# Side-chain swaps in a nanobody against CspD

A lone tryptophan sits on a strand of the cold shock-like protein CspD, in a binding site it shares with several phenylalanines, a histidine and nearby lysines. CspD is the target here, and the binder is a nanobody (VHH).

Target sequence: MEVGIVKWFNNAKGFGFITSDSYEGDIFAHFSVIEGEGYRSLKMGQKVHFEFTHGDKGASAVRIVPITE

Starting nanobody: QVQLVESGGGLVQAGGSLRLSCAASGRTSSIIAMGWYRQAPGKQRELVAAIFVFGIIIYGDFVKGRFTISRGNAKNTVYLQMNSLSVEDTAVYYCAAIVLYPSRDPSDPYEVEDYWGQGTQVTVSS

Computed backbone of the complex, before any changes:
């Protein structure tokens, strides 16, 4: 798993982006891949563990685990 | 500055299939997702399917594998293949696009804007 920081997340639409030292560019984040109970949301600056795939359209997270503060 | 044109709606018998198309034009490079919503009379508009340019596909719970969203060879067209239709699927189906714009606000660096087609009627007869 990689470590990343949430760059931006729109909770009403359920998507945003993560940045990480392990990838040059933004990594798409959708709420459907966020692990946890209850309301699946993220906020700017939040640290996460994540896994991602790289396709011809860019990088997309396939698993996001929020790091509790 | 995005225009959406739907086609493919109509009347179909229960158990049948129908394919909807949506073509986007205008400033399409800022589109991050396209998809379909539906609204039956007296009901809330509900998500049918969405496809993000990064590859994630989302379906509404009621779809249960009966519908498939796909992107055409041209980036600006999406399709909804609807199989095993029932009377409960009767609704106006709207194409939607989500567009992402940069914001001047550093605490909220993006703005999200929705664009909608005019809708196409799907009627399933028993």
């Amino acid at each position: 798993m990689e470590v990343g920081i949430v760059k931006w997340f729109n909770n009403a639409k359920g998507f945003g982006f993560i940045t990480s030292d392990s990838y040059e560019g933004d990594i798409f984040a959708h709420f459907s891949v966020i692990e946890g109970e209850g309301y699946r949301s993220l906020k700017m600056g939040q640290k996460v563990h994540f896994e991602f795939t790289h396709g011809d359209k860019g990088a997309s997270a396939v698993r996001i685990v929020p790091i509790t503060e | 500055q995005v225009q959406l044109v739907e086609s493919g709606g109509g009347l179909v018998q229960a158990g049948g299939s129908l394919r909807l198309s949506c073509a986007a034009s205008g400033r399409t490079s800022s589109i991050i997702a396209m998809g379909w919503y539906r609204q039956a009379p007296g009901k809330q508009r509900e998500l049918v399917a969405a496809i993000f340019v990064f590859g994630i596909i989302i379906y509404g719970d009621f779809v249960k594998g009966r519908f498939t969203i796909s992107r055409g060879n041209a980036k600006n067209t999406v399709y909804l293949q609807m199989n095993s239709l029932s009377v409960e699927d009767t609704a106006v189906y709207y194409c939607a696009a989500i567009v992402l714009y940069p914001s001047r606000d550093p605490s909220d660096p993006y703005e999200v804007e929705d664009y909608w087609g005019q809708g196409t009627q799907v009627t399933v007869s028993s």

All structures and binding outcomes described here come from computation, not measurement. Residues are numbered sequentially along each chain, without an antibody numbering scheme.

At the start, the nanobody's CDR2 loop lies against target Phe15, Phe17, Phe28 and His30, while its CDR3 loop gathers around target Trp8 and forms a salt bridge with target Lys13. Each variant makes one swap in the working design, meaning the best nanobody so far, and is compared with it.

## 1. p.Tyr110Met

Binder Tyr110, in CDR3, rests against target Trp8. Is p.Tyr110Met good or bad for binding?

Very bad, by prediction. The variant has no reliable placement on the target, so its contacts cannot be read. Methionine is hydrophobic, but its flexible chain probably cannot stand in for tyrosine's flat ring.

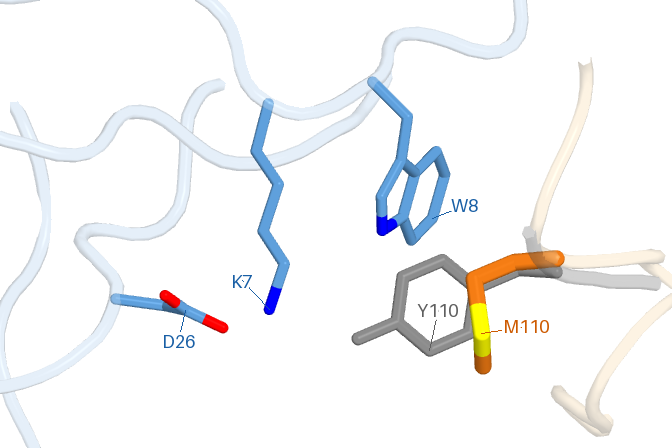
Close-up of p.Tyr110Met, with the old side chain in gray, the new one in orange, and target Lys7, Trp8 and Asp26 in blue. The close-ups each come from a single predicted structure, whose polar contacts are dashed; the discussion ignores those that don't recur across predictions.

## 2. p.Phe54Trp

In CDR2, binder Phe54 touches target Phe17 and Phe28. Is p.Phe54Trp likely to make the binder stickier?

No, predicted binding is about the same. Tryptophan keeps both contacts, reaches target Lys57 and Gly58, and hydrogen-bonds to the Lys57 backbone. Binder Tyr110 also gains a hydrogen bond to target Lys7. These additions may only repay the cost of displacing water, and Phe54 stays.

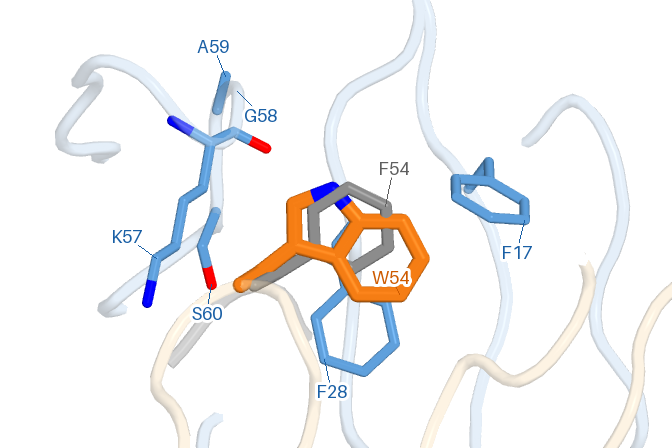
The p.Phe54Trp swap beside target Phe17, Phe28 and Lys57 through Ser60.

## 3. p.Tyr110Leu

Would ordering p.Tyr110Leu, which puts a branched side chain in place of the CDR3 ring touching target Trp8, give you a better binder?

No, a far worse one is predicted. No dependable bound arrangement emerges, which suggests that hydrophobic character alone is not enough at this position.

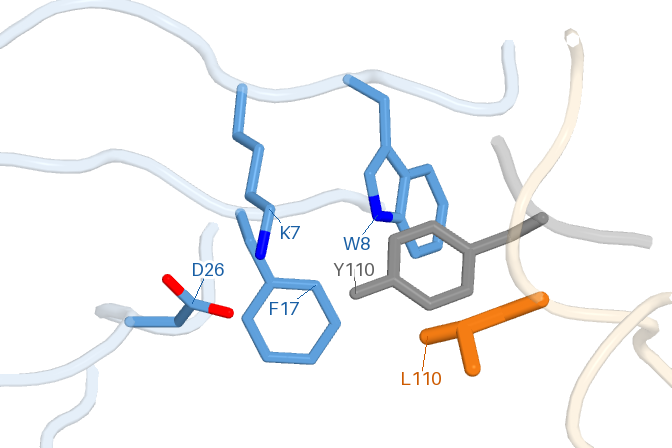
The p.Tyr110Leu swap with target Lys7, Trp8, Phe17 and Asp26.

## 4. p.Ile56Thr

Binder Ile56, in CDR2, leans on target Phe28 and His30. Is p.Ile56Thr good or bad for binding?

Neither, as modelled. Threonine keeps the contact with His30 and gives up Phe28. The position seems to tolerate a smaller, more polar side chain, but the working design retains isoleucine.

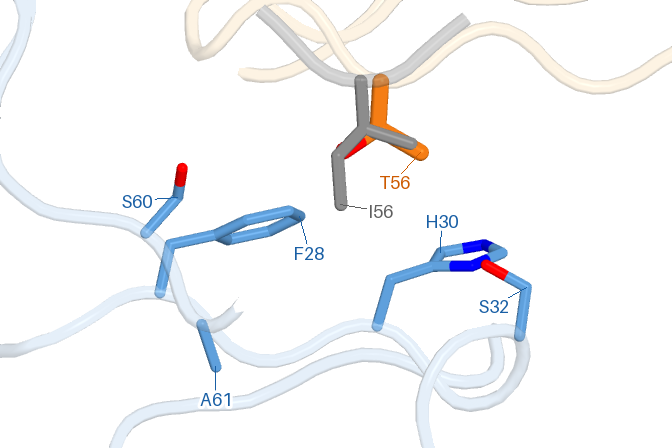
The p.Ile56Thr swap near target Phe28, His30 and Ser32.

## 5. p.Ile56Val

Is p.Ile56Val, which trims one carbon from that same isoleucine against target Phe28 and His30, likely to make the binder stickier?

No, binding is expected to be essentially unchanged. Valine touches only Phe28, and binder framework Lys75 no longer lies near the like charge of target Lys57. Together with the threonine variant, this implies that either of isoleucine's contacts can be spared. The swap is not kept.

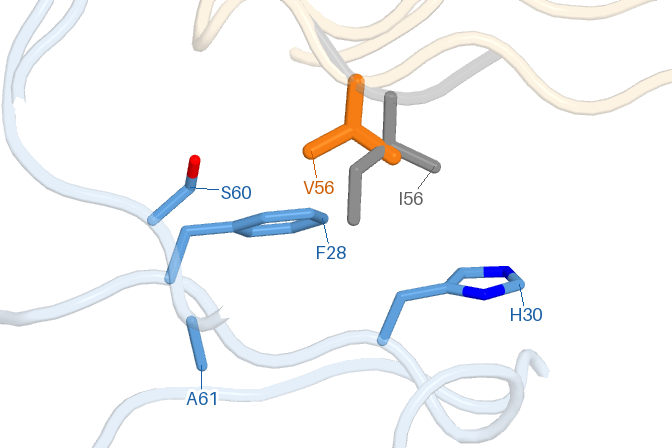
The p.Ile56Val swap near target Phe28, His30, Ser60 and Ala61.

## 6. p.Tyr110Trp

Would ordering p.Tyr110Trp, which enlarges the CDR3 ring that meets target Trp8, give you a better binder?

No, the computed result is a much worse binder, with no trustworthy position on CspD. Aromatic character is apparently insufficient too, so tyrosine's particular size or its hydroxyl may matter.

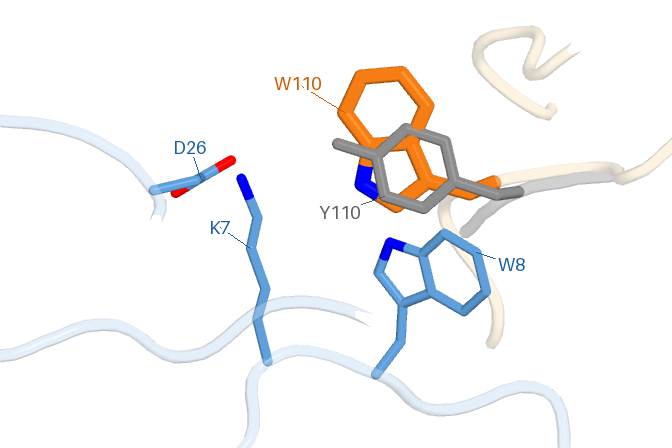
The p.Tyr110Trp swap with target Lys7, Trp8 and Asp26.

## 7. p.Leu100Val

Binder Leu100, in CDR3, contacts target Trp8, Phe15 and Phe17. Is p.Leu100Val good or bad for binding?

Good, according to the prediction, and Val100 enters the working design. Valine itself touches only Phe15, but contacts appear elsewhere: binder Ile32 with target Phe28, binder Phe54 with target Ala59, and binder Pro109 with target Lys7. The shorter side chain may let the surrounding loops settle more closely onto the aromatic surface.

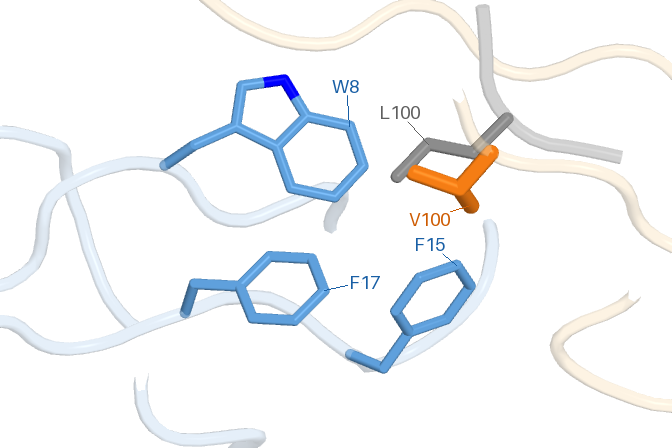
The p.Leu100Val swap facing target Trp8, Phe15 and Phe17.

## 8. p.Ser107Arg

Binder Ser107, in CDR3, only grazes target Met44. Is p.Ser107Arg likely to make the binder stickier?

No, predicted binding stays much as it is. Arginine also just brushes Met44, while binder Pro109 loses its contact with that residue. The new charge seems to find no partner at this edge of the interface, and serine remains.

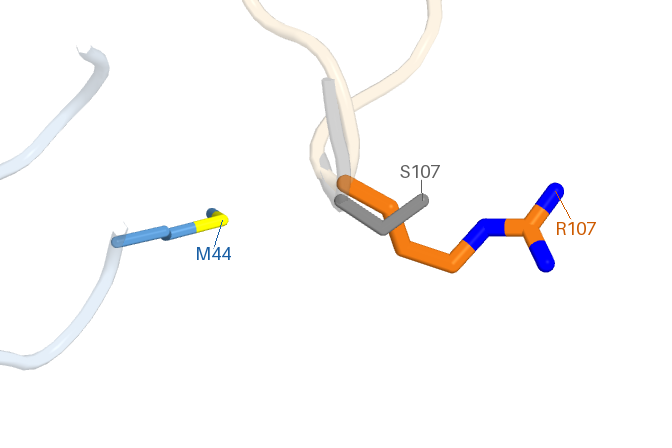
The p.Ser107Arg swap with target Met44.

## 9. p.Ala33Ser

Binder Ala33, in CDR1, has no consistent contact with the target. Would ordering p.Ala33Ser give you a better binder?

Yes, a better one is predicted, and Ser33 joins Val100 in the working design. Serine makes no lasting target contact either, and a backbone hydrogen bond between binder Tyr110 and target Trp8 is lost. The contacts do not explain the gain, though an effect on the nanobody's own loop shape is possible.

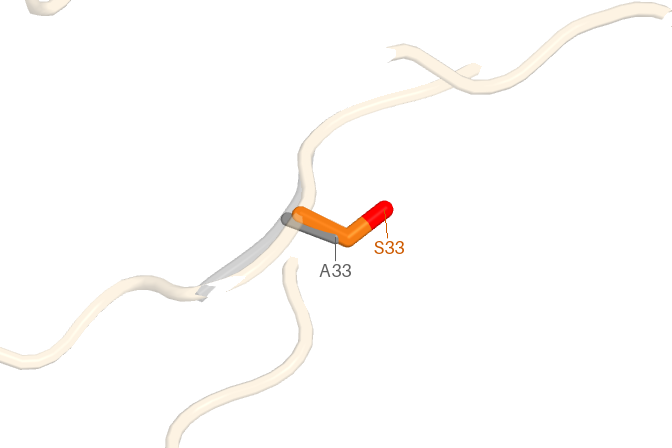
The p.Ala33Ser swap, with no target residue close enough to draw.

## 10. p.Phe52Ser

Binder Phe52, in CDR2, nestles among target Phe15, Phe28 and His30. Is p.Phe52Ser good or bad for binding?

Bad, as modelled. Serine reaches only Phe28, and binder Val53 loses its own contact with that ring. Binder Ile58 picks up target His30 and Phe31, but this apparently cannot make up for removing a broad side chain from the aromatic cluster.

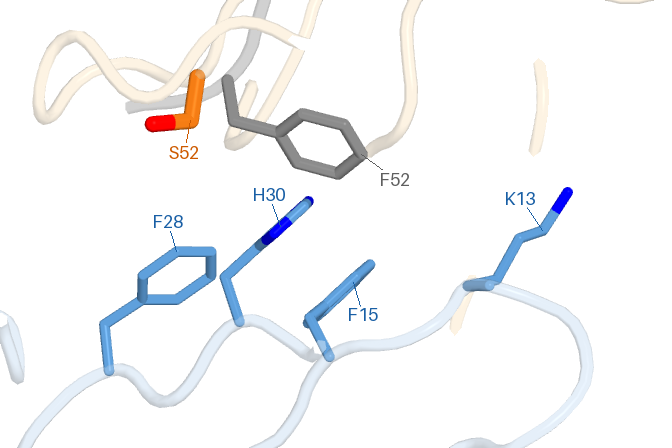
The p.Phe52Ser swap among target Lys13, Phe15, Phe28 and His30.

## 11. p.Tyr110Arg

In the current working design, binder Tyr110 lies against target Lys7, Trp8 and Phe17 and hydrogen-bonds to target Asp26. Is p.Tyr110Arg likely to make the binder stickier?

No, it is predicted to be far less sticky, and no convincing complex forms. Arginine could in principle pair with Asp26, but it probably fits the aromatic surface poorly and would bring positive charge near Lys7.

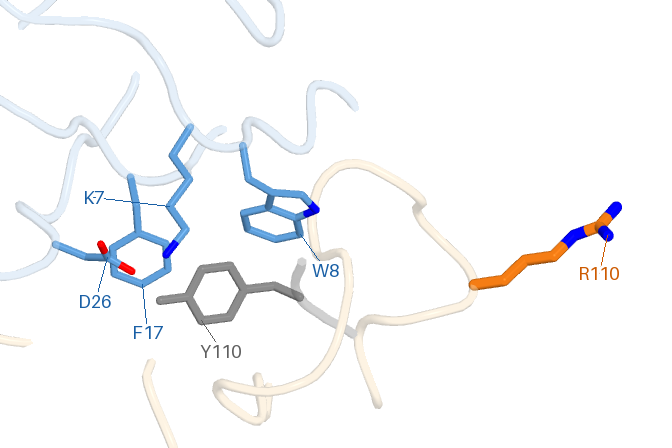
The p.Tyr110Arg variant laid onto the earlier design's pose, with target Lys7, Trp8, Phe17 and Asp26.

## 12. p.Tyr110Leu

With Val100 and Ser33 in place, the binder's Tyr110 engages target Lys7, Trp8, Phe17 and Asp26. Would ordering p.Tyr110Leu in this setting give you a better binder?

No, the prediction is again a far worse binder whose placement is uncertain. Leucine has neither a ring nor a hydroxyl, and the two retained swaps do not seem to relieve the need for tyrosine.

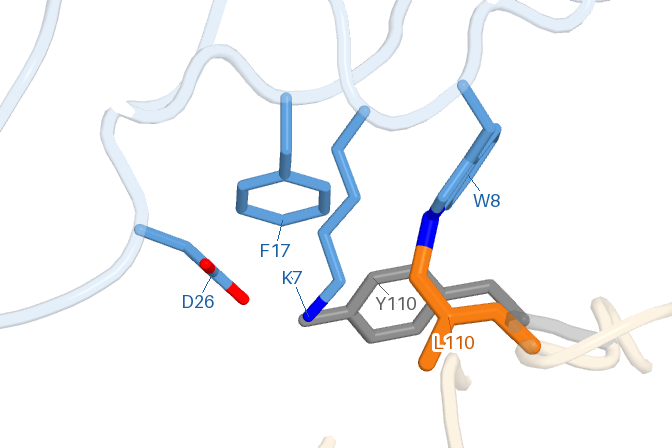
The p.Tyr110Leu swap beside target Lys7, Trp8, Phe17 and Asp26.

## 13. p.Pro109Ile

Next door in CDR3, binder Pro109 touches target Lys7, Trp8 and Met44. Is p.Pro109Ile good or bad for binding?

Bad, by computation. Isoleucine holds on to Lys7 and Trp8 but loses Met44, and binder Tyr110 trades its packing against target Lys7 for a hydrogen bond. Since the Met44 contact disappears without penalty in variant 8, the likelier cause is losing proline's restraint on the loop backbone.

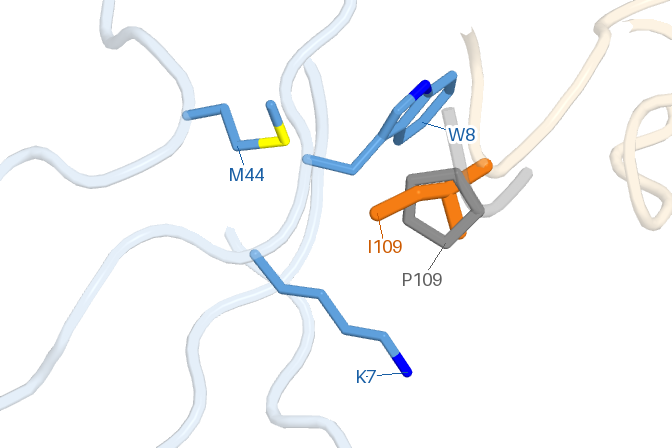
The p.Pro109Ile swap with target Lys7, Trp8 and Met44.

## 14. p.Phe54His

Binder Phe54 now sits against target Phe28 and the stretch from Lys57 through Ser60. Is p.Phe54His likely to make the binder stickier?

No, it is expected to be less sticky. Histidine hydrogen-bonds to the backbone of target Lys57 but loses Gly58 and Ala59. Binder Val53 shifts from target Phe28 to Lys57, and binder Ile58 gains target His30. A smaller, more polar ring probably covers this surface less well.

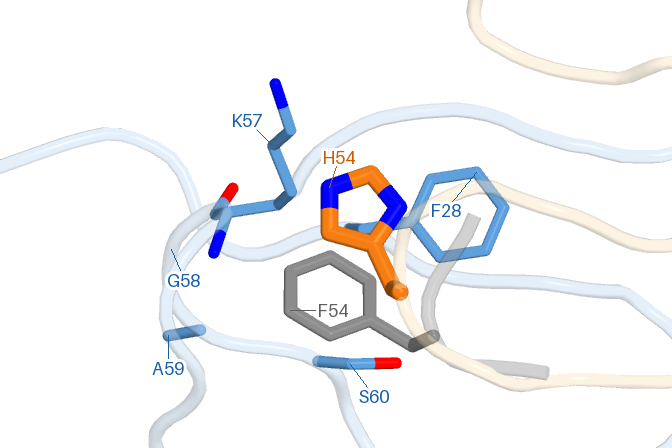
The p.Phe54His swap beside target Phe28 and Lys57 through Ser60.

## 15. p.Phe52Asn

Would ordering p.Phe52Asn, which replaces the CDR2 ring touching target Phe15, Phe28 and His30 with an amide, give you a better binder?

No, a much worse one is predicted, with no reliable binding geometry. Like serine, asparagine is probably too small and polar for this cluster, although no contacts are available to explain why it fares even worse.

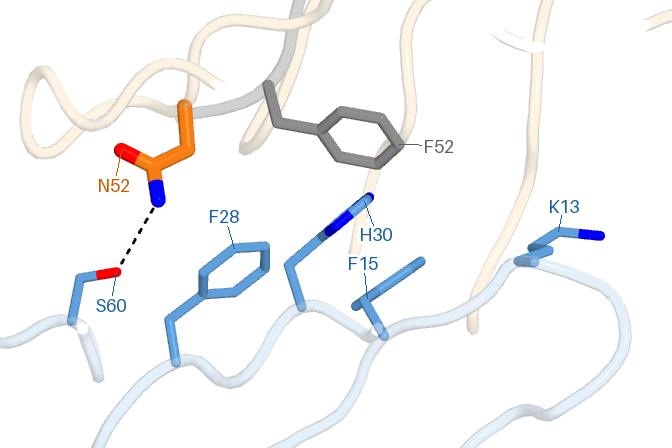
The p.Phe52Asn swap among target Lys13, Phe15, Phe28, His30 and Ser60.

## 16. p.Phe52Trp

Is p.Phe52Trp, which enlarges that same ring against target Phe15, Phe28 and His30, good or bad for binding?

Good, as predicted by the modelling, and Trp52 is carried forward. Tryptophan keeps all these partners and adds a hydrogen bond to His30. Binder Ile58 gains target His30 and binder Val112 gains target Phe15, while binder Ile32 and Ile56 let go of target Phe28. The indole plausibly suits the cluster because it combines a broad face with a hydrogen-bond donor.

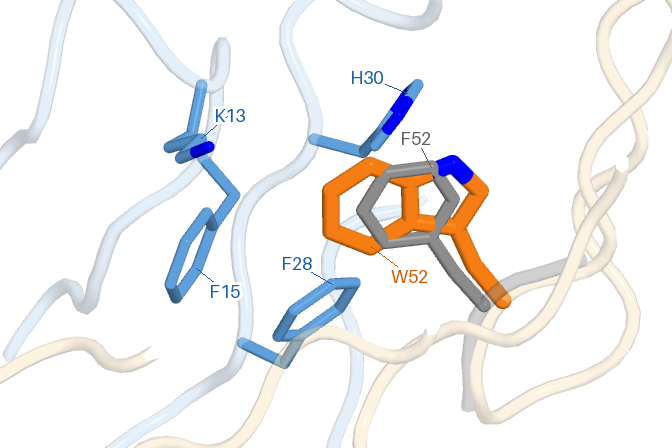
The p.Phe52Trp swap among target Lys13, Phe15, Phe28 and His30.

## 17. p.Phe54Gln

Binder Phe54 still covers target Phe28 and Lys57 through Ser60. Is p.Phe54Gln likely to make the binder stickier?

No, the modelled binder is less sticky, and phenylalanine stays. Glutamine touches target Ser60 and hydrogen-bonds to the Gly58 backbone, but leaves Phe28. Binder Ile31 gains a backbone hydrogen bond with target Lys57, and binder Lys75 a salt bridge with target Asp56. These polar links seem a poor exchange for aromatic packing.

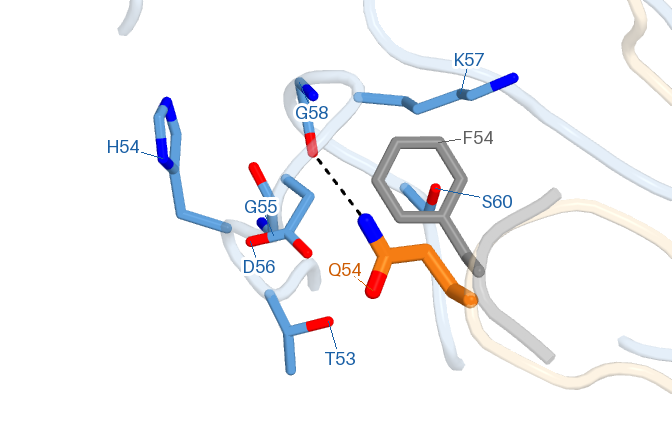
The p.Phe54Gln swap near target Asp56, Lys57, Gly58 and Ser60.

## The resulting design

The best design carries p.Ala33Ser, p.Phe52Trp and p.Leu100Val. It is predicted to bind far better than the starting nanobody, and its interface is modelled with confidence.

Final sequence: QVQLVESGGGLVQAGGSLRLSCAASGRTSSIISMGWYRQAPGKQRELVAAIWVFGIIIYGDFVKGRFTISRGNAKNTVYLQMNSLSVEDTAVYYCAAIVVYPSRDPSDPYEVEDYWGQGTQVTVSS

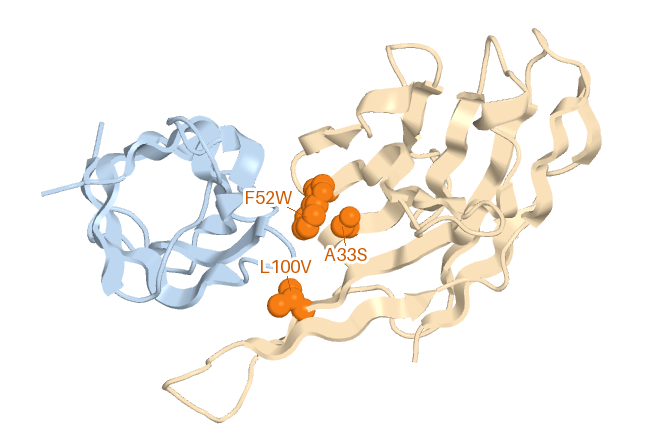
The whole final complex, with the target pale blue, the binder pale orange, and the side chains that differ from the start as orange spheres.

## What CspD wants from a binder

The predictions favor aromatic side chains on two neighboring patches. Around target Trp8, they favor tyrosine at binder position 110, where the ring meets target Lys7, Trp8 and Phe17 and the hydroxyl can bond to Asp26. Proline beside it at 109 likely holds the loop in shape. Binder Asp108 hydrogen-bonds to target Trp8 and binder Asp114 pairs with target Lys13, though no variant tests either.

Around target Phe15, Phe28 and His30, the predictions favor large rings: tryptophan over phenylalanine at binder position 52, and either one at 54. Bulk does not help everywhere, since valine outranks leucine at binder position 100. Serine is preferred at 33 for reasons the contacts leave open, and the swaps tried at 56 and 107 make little difference.

Predicted binding suffers when the binder loses Tyr110, even to another aromatic residue, when Pro109 becomes isoleucine, or when smaller polar residues replace the rings at 52 and 54. In the variants tried, an extra hydrogen bond does not compensate for lost aromatic packing.